# Side-chain replacements in a minibinder against a Geoglobus acetivorans protein

The target was a nucleotide modification associated domain-containing protein from Geoglobus acetivorans.

Target sequence: MTKLISELGQIFTECLEIARKKNRDYAGNRSPFHNFELCERLGICSLEEGILVRMTDKMSRIANLLKKEADVRDESIEDTLKDLINYSAILIAYLRTTRENND

Starting minibinder, 80 residues: SLSPEQKEAQREGRIRRREFLLLIRAAGDKEAADEIKAELRTFMMNNLREIYGAEEAEEFAMDDDDVDDIVIIASAHLLN

Co-folded model of the target and the binder:
């Protein structure tokens, strides 16, 4: 059990490093909500719906990779799962921000 | 919330954006798709300026990754 918790900690650390790199690759103080806010302002969908669409897109990619590759342990699947974890965390952050503004 | 005029500009933007999405799907190669995405980027920036005014729209710079994400999300909501 302790070994599993340590392994989860390492995975979340890897997810955080991915998020940090994406922020460094964009100049300035871009919000992690930027693309989803764009969708909302353009009338495409709500911010949370945009996040859910991207999560669904990532799940579909995982399903396709599992069908096409006999060896399902490649790094492409792990990278897609880490993106999915980060979108989940971004949605939590958004929901917390909305709750605070309504208080 | 948006005024009736802002909602109409957003609706017209949605109709035109749908046309871009169909053209991107029908594109024969990546270079053709990228040209249409560049036109879509310009259109969407102009649509934001029409809806919200130039000052507010300037906060929403779009790069190629932003456009790619928007294409994915908007394609899931093509009829919206």
């Amino acid at each position: 059990m302790t070994k599993l918790i340590s392994e989860l900690g390492q995975i979340f650390t890897e997810c955080l490093e991915i998020a940090r790199k994406k922020n460094r690759d964009y100049a300035g103080n871009r919000s992690p909500f930027h693309n989803f806010e764009l969708c909302e302002r353009l009338g495409i969908c709500s911010l949370e719906e945009g996040i859910l669409v991207r999560m669904t897109d990532k799940m579909s990619r995982i399903a396709n990779l599992l069908k096409k590759e006999a060896d399902v342990r490649d790094e492409s699947i792990e990278d897609t799962l880490k993106d999915l974890i980060n979108y989940s965390a971004i949605l939590i952050a958004y929901l917390r921000t909305t709750r605070e503004n309504n208080d | 919330s948006l005024s009736p005029e802002q909602k109409e500009a957003q609706r017209e933007g949605r109709i035109r954006r749908r046309e871009f999405l169909l053209l991107i799907r029908a594109a024969g190669d990546k270079e053709a798709a990228d040209e249409i995405k560049a036109e879509l980027r310009t259109f969407m920036m102009n649509n934001l300026r029409e809806i919200y005014g130039a000052e507010e729209a300037e906060e929403f710079a779009m790069d190629d990754d932003d456009v790619d994400d928007i294409v994915i999300i908007a394609s899931a909501h093509l009829l919206n």

The site was mostly helical. Target residues Phe36, Leu38, Cys39, Leu42, Ile44 and Val53 supplied nonpolar surface, while Arg30, His34, Asn35, Arg41 and Arg54 offered charges and hydrogen-bonding groups. The binder met them with its four helices and the loop before helix 4. All structures and outcomes below were computed, and none was checked by experiment.

Each mutant was compared with the parent sequence, meaning the best design up to that point. Every replacement was in the binder.

## p.Gln10Met

Predicted binding was unchanged by p.Gln10Met in helix 1. Glutamine had hydrogen-bonded to the backbone of target Arg41 and rested against Leu42 and Gly43. Methionine kept the packing without the hydrogen bond, suggesting that the bond was dispensable. The parent sequence retained Gln10.

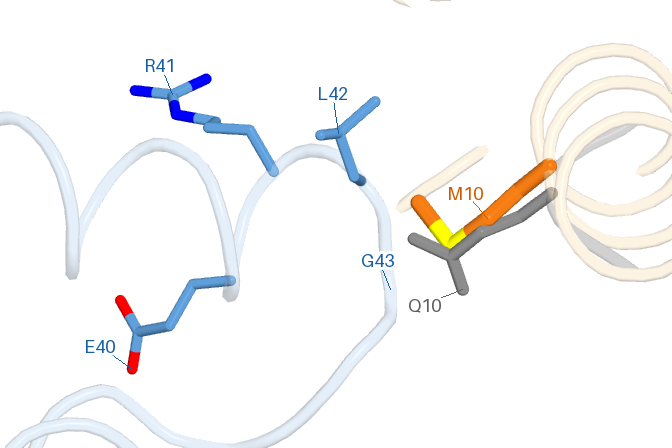
The p.Gln10Met replacement, with the old side chain in gray, the new one in orange, and target Glu40, Arg41, Leu42 and Gly43 in blue. The close-ups each come from a single predicted structure, whose polar contacts are dashed; the discussion ignores those that don't recur across predictions.

## p.Asp65Asn

The helix 4 mutant p.Asp65Asn was an equivalent predicted binder and was not kept. Aspartate had only grazed target Tyr26, and asparagine made no lasting contact with the target. A negative charge at this peripheral position appeared to contribute little.

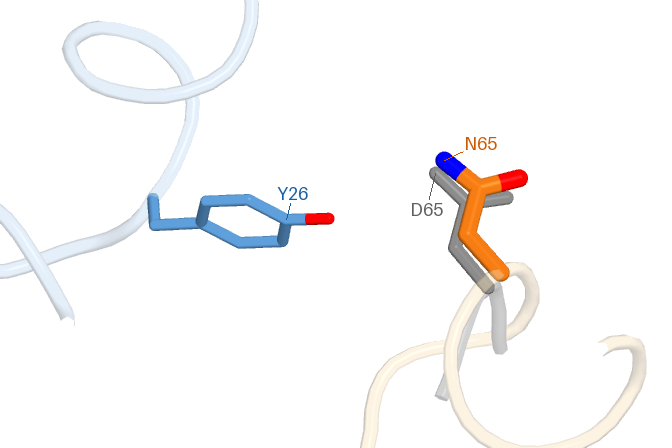
The p.Asp65Asn replacement shown with target Tyr26.

## p.Ala76Lys

With p.Ala76Lys, also in helix 4, predicted affinity stayed about the same. Both side chains lay against target Val53. The methylene groups of lysine could plausibly stand in for the methyl of alanine, but its charge found no partner. Ala76 stayed.

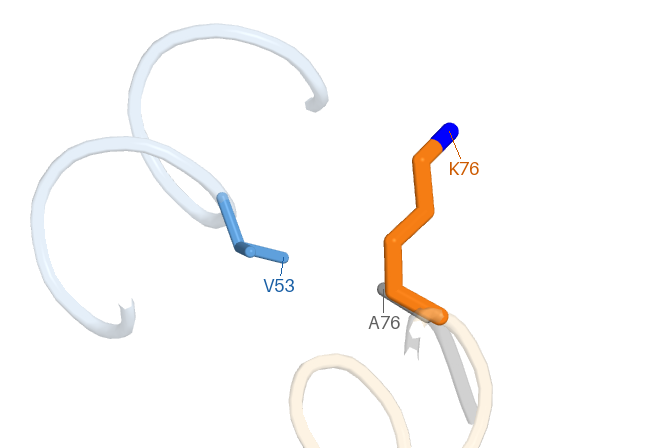
Close-up of p.Ala76Lys beside target Val53.

## p.Asp65Ile

The replacement p.Asp65Ile was predicted to destabilize the complex and was dropped. Where aspartate had brushed target Tyr26, isoleucine settled against Leu38. Binder Asp69 and His77 gained packing with target Arg54 and Glu49, respectively. However, binder Ala61 lost its backbone hydrogen bond to target His34, and binder Asp63 and Asp66 lost their salt bridges to Arg30. The new nonpolar contact may have drawn this segment out of its polar pairings.

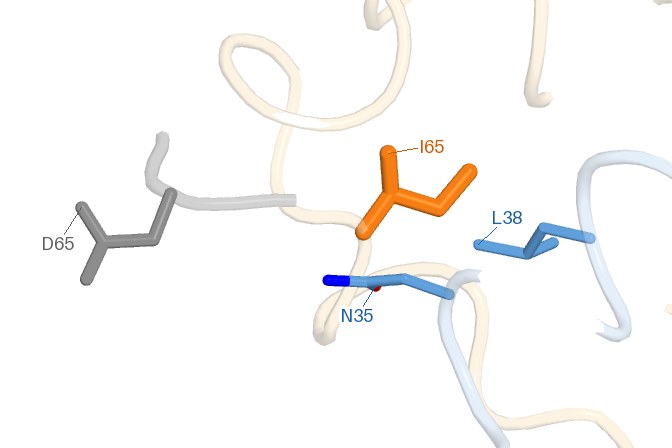
The p.Asp65Ile replacement with target Asn35 and Leu38, the old binder laid onto the new pose.

## p.Asp65Glu

Predicted binding held steady with p.Asp65Glu. Glutamate preserved the charge and reached farther, skimming target Asn35 as well as Tyr26, but engaged neither firmly. The polar residues tried here seemed interchangeable, and Asp65 remained.

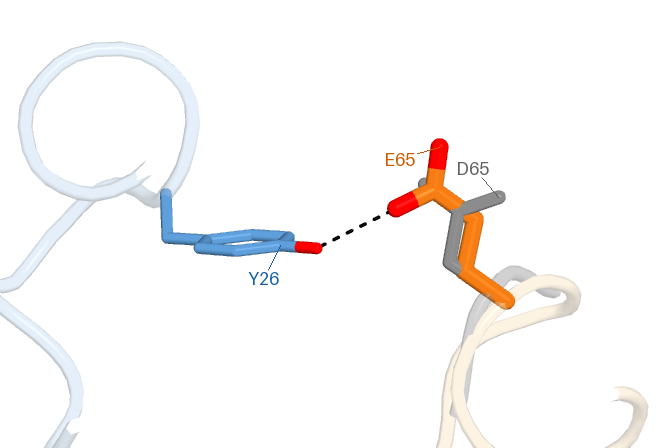
Close-up of p.Asp65Glu with target Tyr26.

## p.Ile73Val

Predicted affinity decreased with p.Ile73Val in helix 4. Isoleucine had nestled among target Phe36, Cys39, Gly50, Val53 and Arg54. Valine, shorter by a carbon, no longer reached Phe36, which probably left the pocket underfilled. Elsewhere, binder Asp63 lost its salt bridge to target Arg30, and binder Asp69 its packing against Asn35. Ile73 was retained.

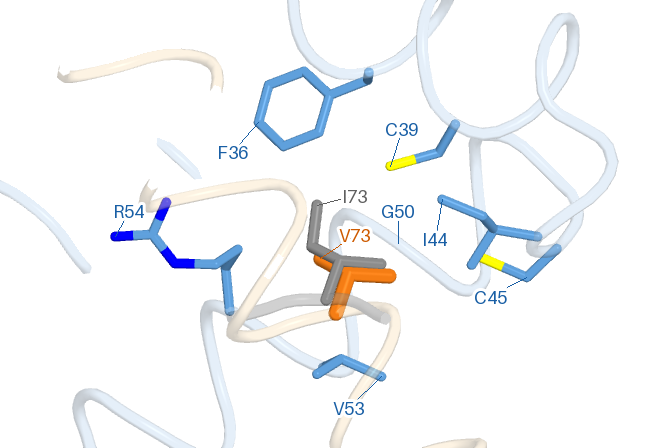
The p.Ile73Val replacement among target Phe36, Cys39, Gly50, Val53 and Arg54.

## p.Tyr52Phe

In helix 2, p.Tyr52Phe made no appreciable difference to predicted binding. Removing the hydroxyl removed a hydrogen bond to the backbone of target Arg41, while the ring still leaned on that residue. The ring contact therefore seemed sufficient. The parent sequence kept Tyr52.

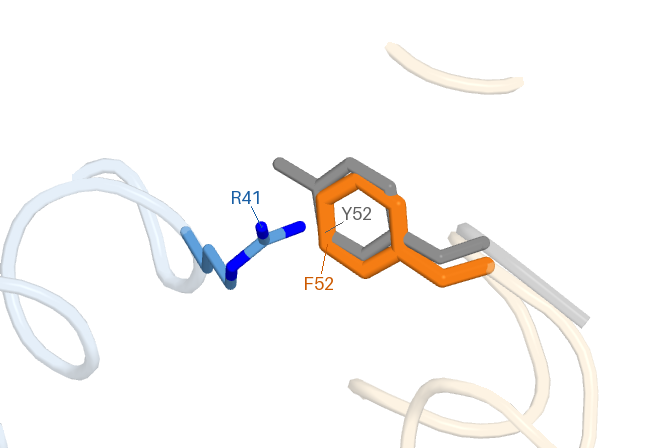
Close-up of p.Tyr52Phe next to target Arg41.

## p.Arg17Leu

The helix 1 mutant p.Arg17Leu was a better predicted binder. Arginine had hydrogen-bonded to the backbone of target Leu42 and lain against Ile44; leucine kept only the Ile44 contact. Meanwhile, binder Arg14 gained packing against target Gly43 and a hydrogen bond to its backbone, and binder His77 came against target Glu49.

An uncharged side chain may have suited this nonpolar patch better, or removing Arg17 may have let the nearby Arg14 settle onto the target. This mutant became the parent sequence.

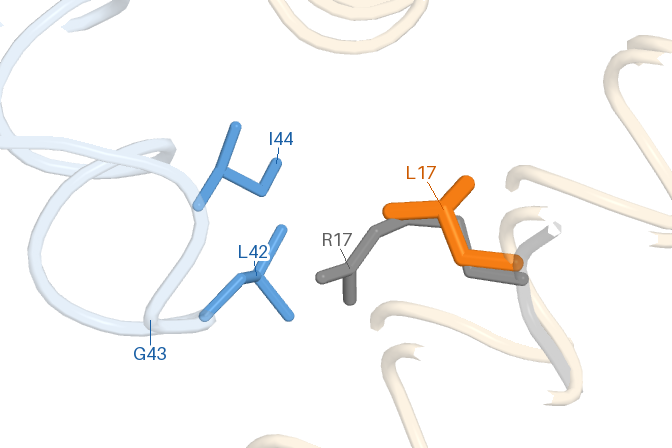
The p.Arg17Leu replacement with target Leu42, Gly43 and Ile44.

## p.Glu56Arg

The charge reversal p.Glu56Arg in helix 3 left predicted affinity about level. A salt bridge with target Arg41 gave way to neighboring positive charges, and binder Asp66 stopped packing against target Asn35. These contacts did not explain the tolerance, although solvent might have screened the repulsion. Glu56 stayed.

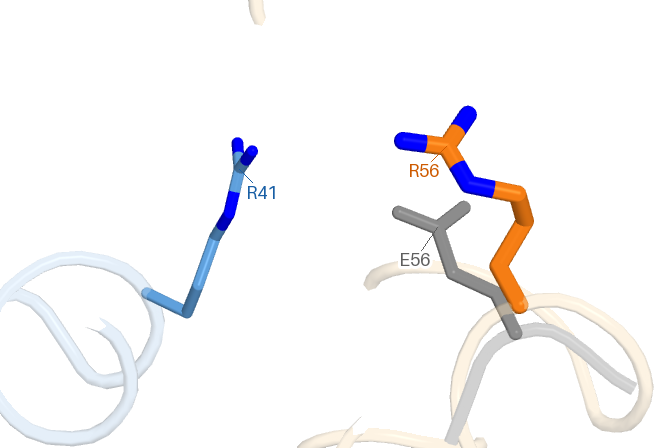
Close-up of p.Glu56Arg with target Arg41.

## p.His77Val

The mutant p.His77Val, near the end of helix 4, was neither a better nor a poorer predicted binder. Histidine had touched target Cys45 and Glu49, whereas valine touched Ile44 and Cys45. The exchange of neighbors appeared roughly even, and it was not carried forward.

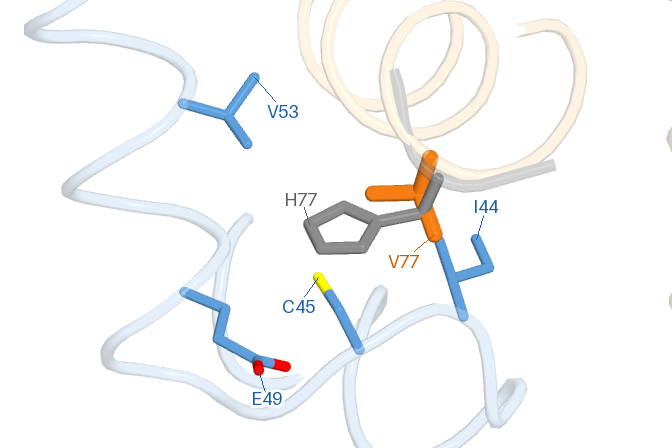
The p.His77Val replacement with target Ile44, Cys45, Glu49 and Val53.

## p.Leu17Ile

Predicted binding was unchanged after p.Leu17Ile. Isoleucine gave up leucine's contact with target Ile44 and only grazed Leu42, while binder Leu78 came into contact with Ile44. That may have compensated, so the exact shape at position 17 did not seem critical. Leu17 remained.

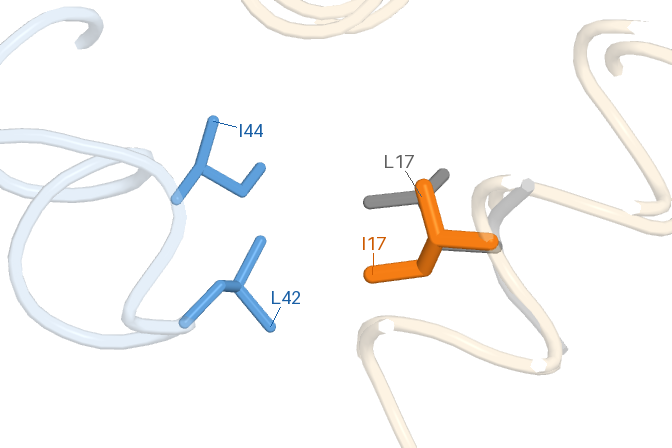
Close-up of p.Leu17Ile with target Leu42 and Ile44.

## p.Asp66Thr

The replacement p.Asp66Thr, early in helix 4, was predicted to stabilize the complex. In the parent sequence, aspartate had formed a salt bridge with target Arg30 and both touched and hydrogen-bonded to Asn35. Threonine preserved the Asn35 interactions and met Arg30 through a hydrogen bond instead.

Partly burying a carboxylate costs hydration, and this stretch of the binder was already crowded with acidic residues, so shedding a charge may have helped. Thr66 joined Leu17 in the parent sequence.

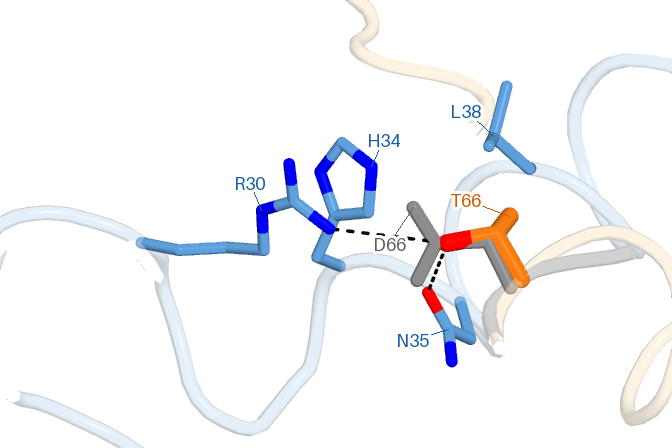
The p.Asp66Thr replacement with target Arg30, His34, Asn35 and Leu38.

## p.Ala74Arg

Predicted binding was reduced by p.Ala74Arg in helix 4. Arginine lay against target Ile44, as alanine had, but gained no polar partner, and binder His77 lost contact with target Glu49. A bulky charged group was probably hard to accommodate beside this nonpolar residue. Ala74 was kept.

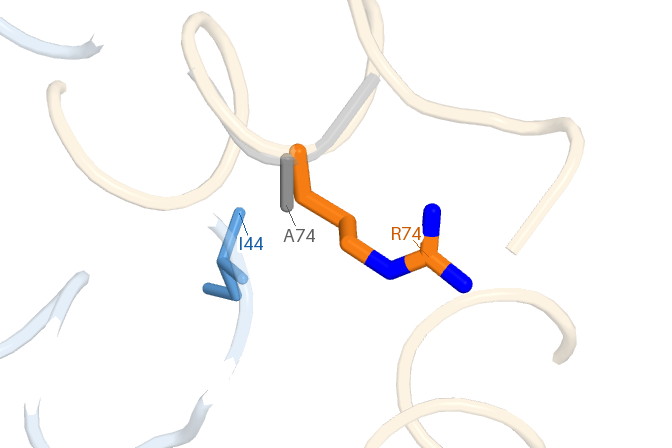
Close-up of p.Ala74Arg beside target Ile44.

## p.Leu17Met

With p.Leu17Met, predicted affinity was essentially the same. Methionine reached target Leu42 as well as Ile44, without evident benefit. Leucine, isoleucine and methionine had now fared alike, suggesting that replacing arginine with something nonpolar mattered more than any particular contact. The parent sequence kept leucine.

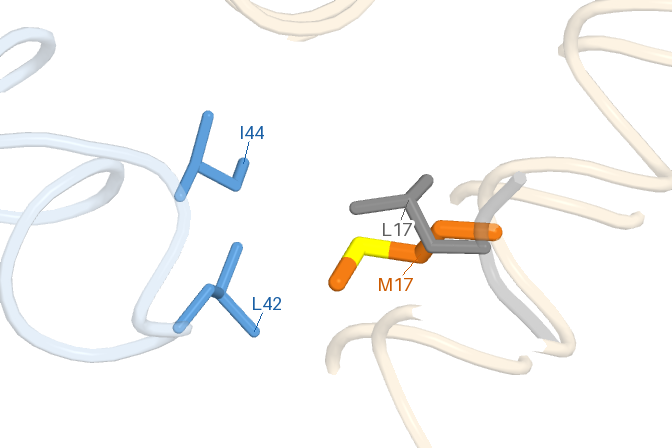
The p.Leu17Met replacement alongside target Leu42 and Ile44.

## p.Ile73Leu

The mutant p.Ile73Leu was a far poorer predicted binder and was discarded. Leucine met the same target residues as isoleucine: Phe36, Cys39, Gly50, Val53 and Arg54. Binder His77 lost its contact with target Glu49, and binder Leu48 came against target Leu38.

These small shifts did not account for so large a drop. Leucine branches farther from the backbone than isoleucine, so it may have fitted the pocket badly despite having the same volume and neighbors.

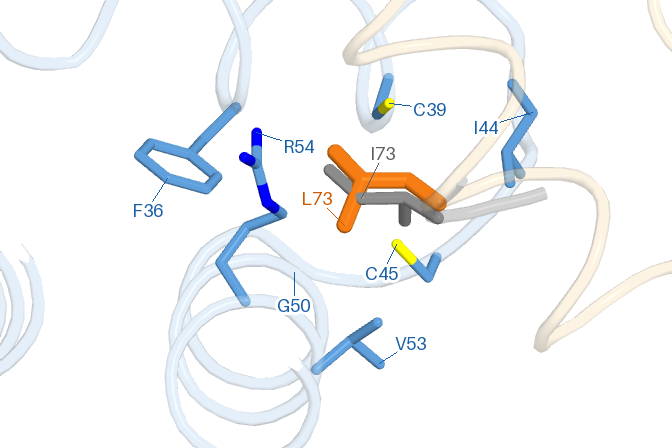
Close-up of p.Ile73Leu among target Phe36, Cys39, Gly50, Val53 and Arg54.

## p.Leu48Lys

Predicted affinity decreased sharply with p.Leu48Lys in helix 2. Leucine had rested on target Arg41 and Leu42. Lysine lay against Leu38 instead and brought its positive charge close to Arg41, while binder Phe60 lost its contact with that arginine. Repulsion, or the cost of burying a charge, was a likely cause; this position may have been more enclosed than binder position 56, where a positive charge was tolerated. Leu48 stayed.

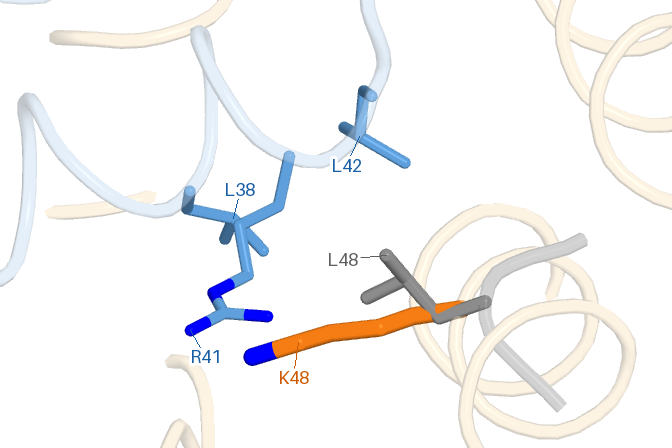
The p.Leu48Lys replacement with target Leu38, Arg41 and Leu42.

## p.Thr66Val

The replacement p.Thr66Val was predicted neither to stabilize nor to destabilize the complex. Valine lost threonine's hydrogen bonds to target Arg30 and Asn35 and sat against His34 and Asn35. The earlier gain at this position therefore probably owed more to the absent charge, or to the branched shape these residues share, than to hydrogen bonding. Thr66 was retained.

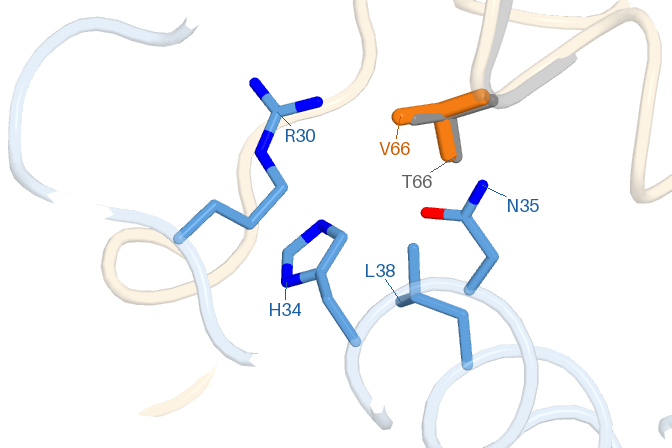
Close-up of p.Thr66Val with target Arg30, His34, Asn35 and Leu38.

## p.Ala61Leu

In the loop before helix 4, p.Ala61Leu gave a comparable predicted binder. The backbone hydrogen bond to target His34 persisted, as might be expected of a main-chain interaction. Leucine added contact with target Arg30 to no clear advantage, and Ala61 remained.

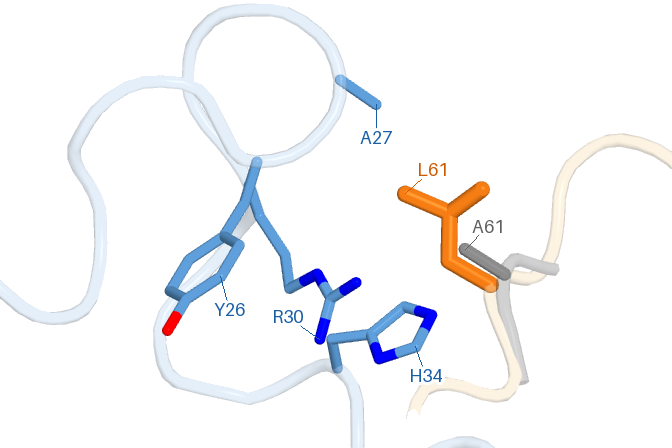
The p.Ala61Leu replacement with target Tyr26, Ala27, Arg30 and His34.

## p.Leu48Asn

Predicted binding was about the same with p.Leu48Asn. Asparagine traded leucine's packing against target Arg41 and Leu42 for a hydrogen bond to Arg41. Binder Phe60 and Asp65 also gained contact with target Glu37 and Tyr26, respectively. A neutral polar residue was thus acceptable, which pointed to charge or length, rather than polarity alone, as the trouble with lysine. The replacement was not adopted.

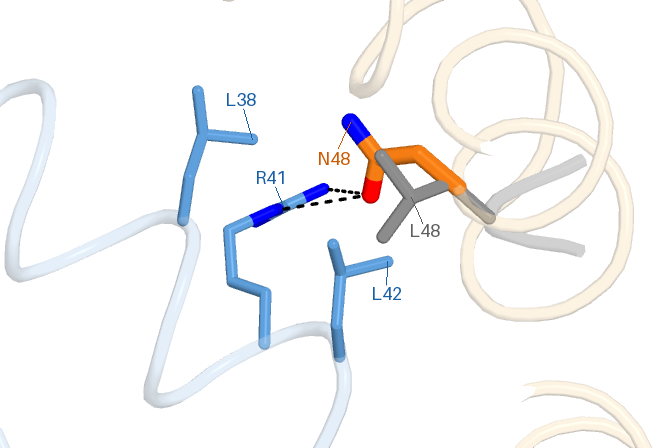
Close-up of p.Leu48Asn with target Leu38, Arg41 and Leu42.

## The final design: p.Arg17Leu + p.Asp66Thr

The best design overall carried p.Arg17Leu + p.Asp66Thr. It was a better predicted binder than the starting sequence, and its interface was modelled with confidence.

Final sequence: SLSPEQKEAQREGRIRLREFLLLIRAAGDKEAADEIKAELRTFMMNNLREIYGAEEAEEFAMDDDTVDDIVIIASAHLLN

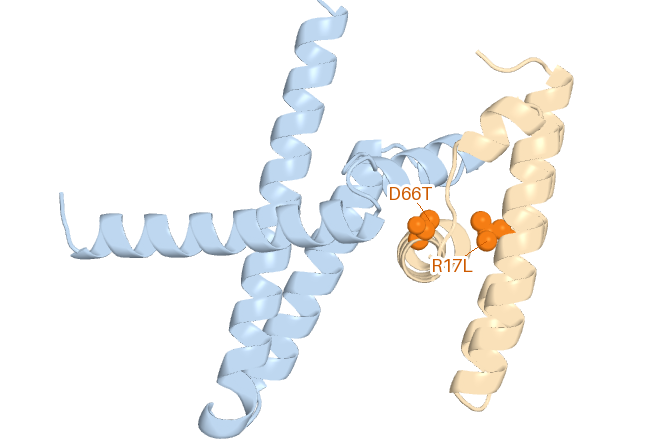
The whole final complex, with the target in pale blue, the binder in pale orange, and the side chains that differ from the start as orange spheres.

## What the predictions favored

Binder helix 4 carried much of the modelled interface. The predictions favored isoleucine at position 73, in the pocket lined by target Phe36, Cys39 and Val53, and alanine over arginine at position 74, beside target Ile44. At binder position 66, next to target Asn35, they favored a small, neutral, branched residue, either threonine or valine. Binder Met44, Phe60, Met62, Asp69, Ile70 and Ile72 also lined the interface, but their preferences went untested.

Around target Arg41, Leu42 and Ile44, the predictions favored a nonpolar residue at binder position 17 and an uncharged one, leucine or asparagine, at position 48. Binder position 65 accepted aspartate, asparagine or glutamate. Positions 10, 52, 56, 61, 76 and 77 each tolerated the replacement tried, and several side-chain hydrogen bonds and salt bridges appeared individually dispensable.

The predictions argued most strongly against leucine at binder position 73 and lysine at 48. They also disfavored valine at 73, isoleucine at 65, aspartate at 66, and arginine facing target Ile44 from either 17 or 74.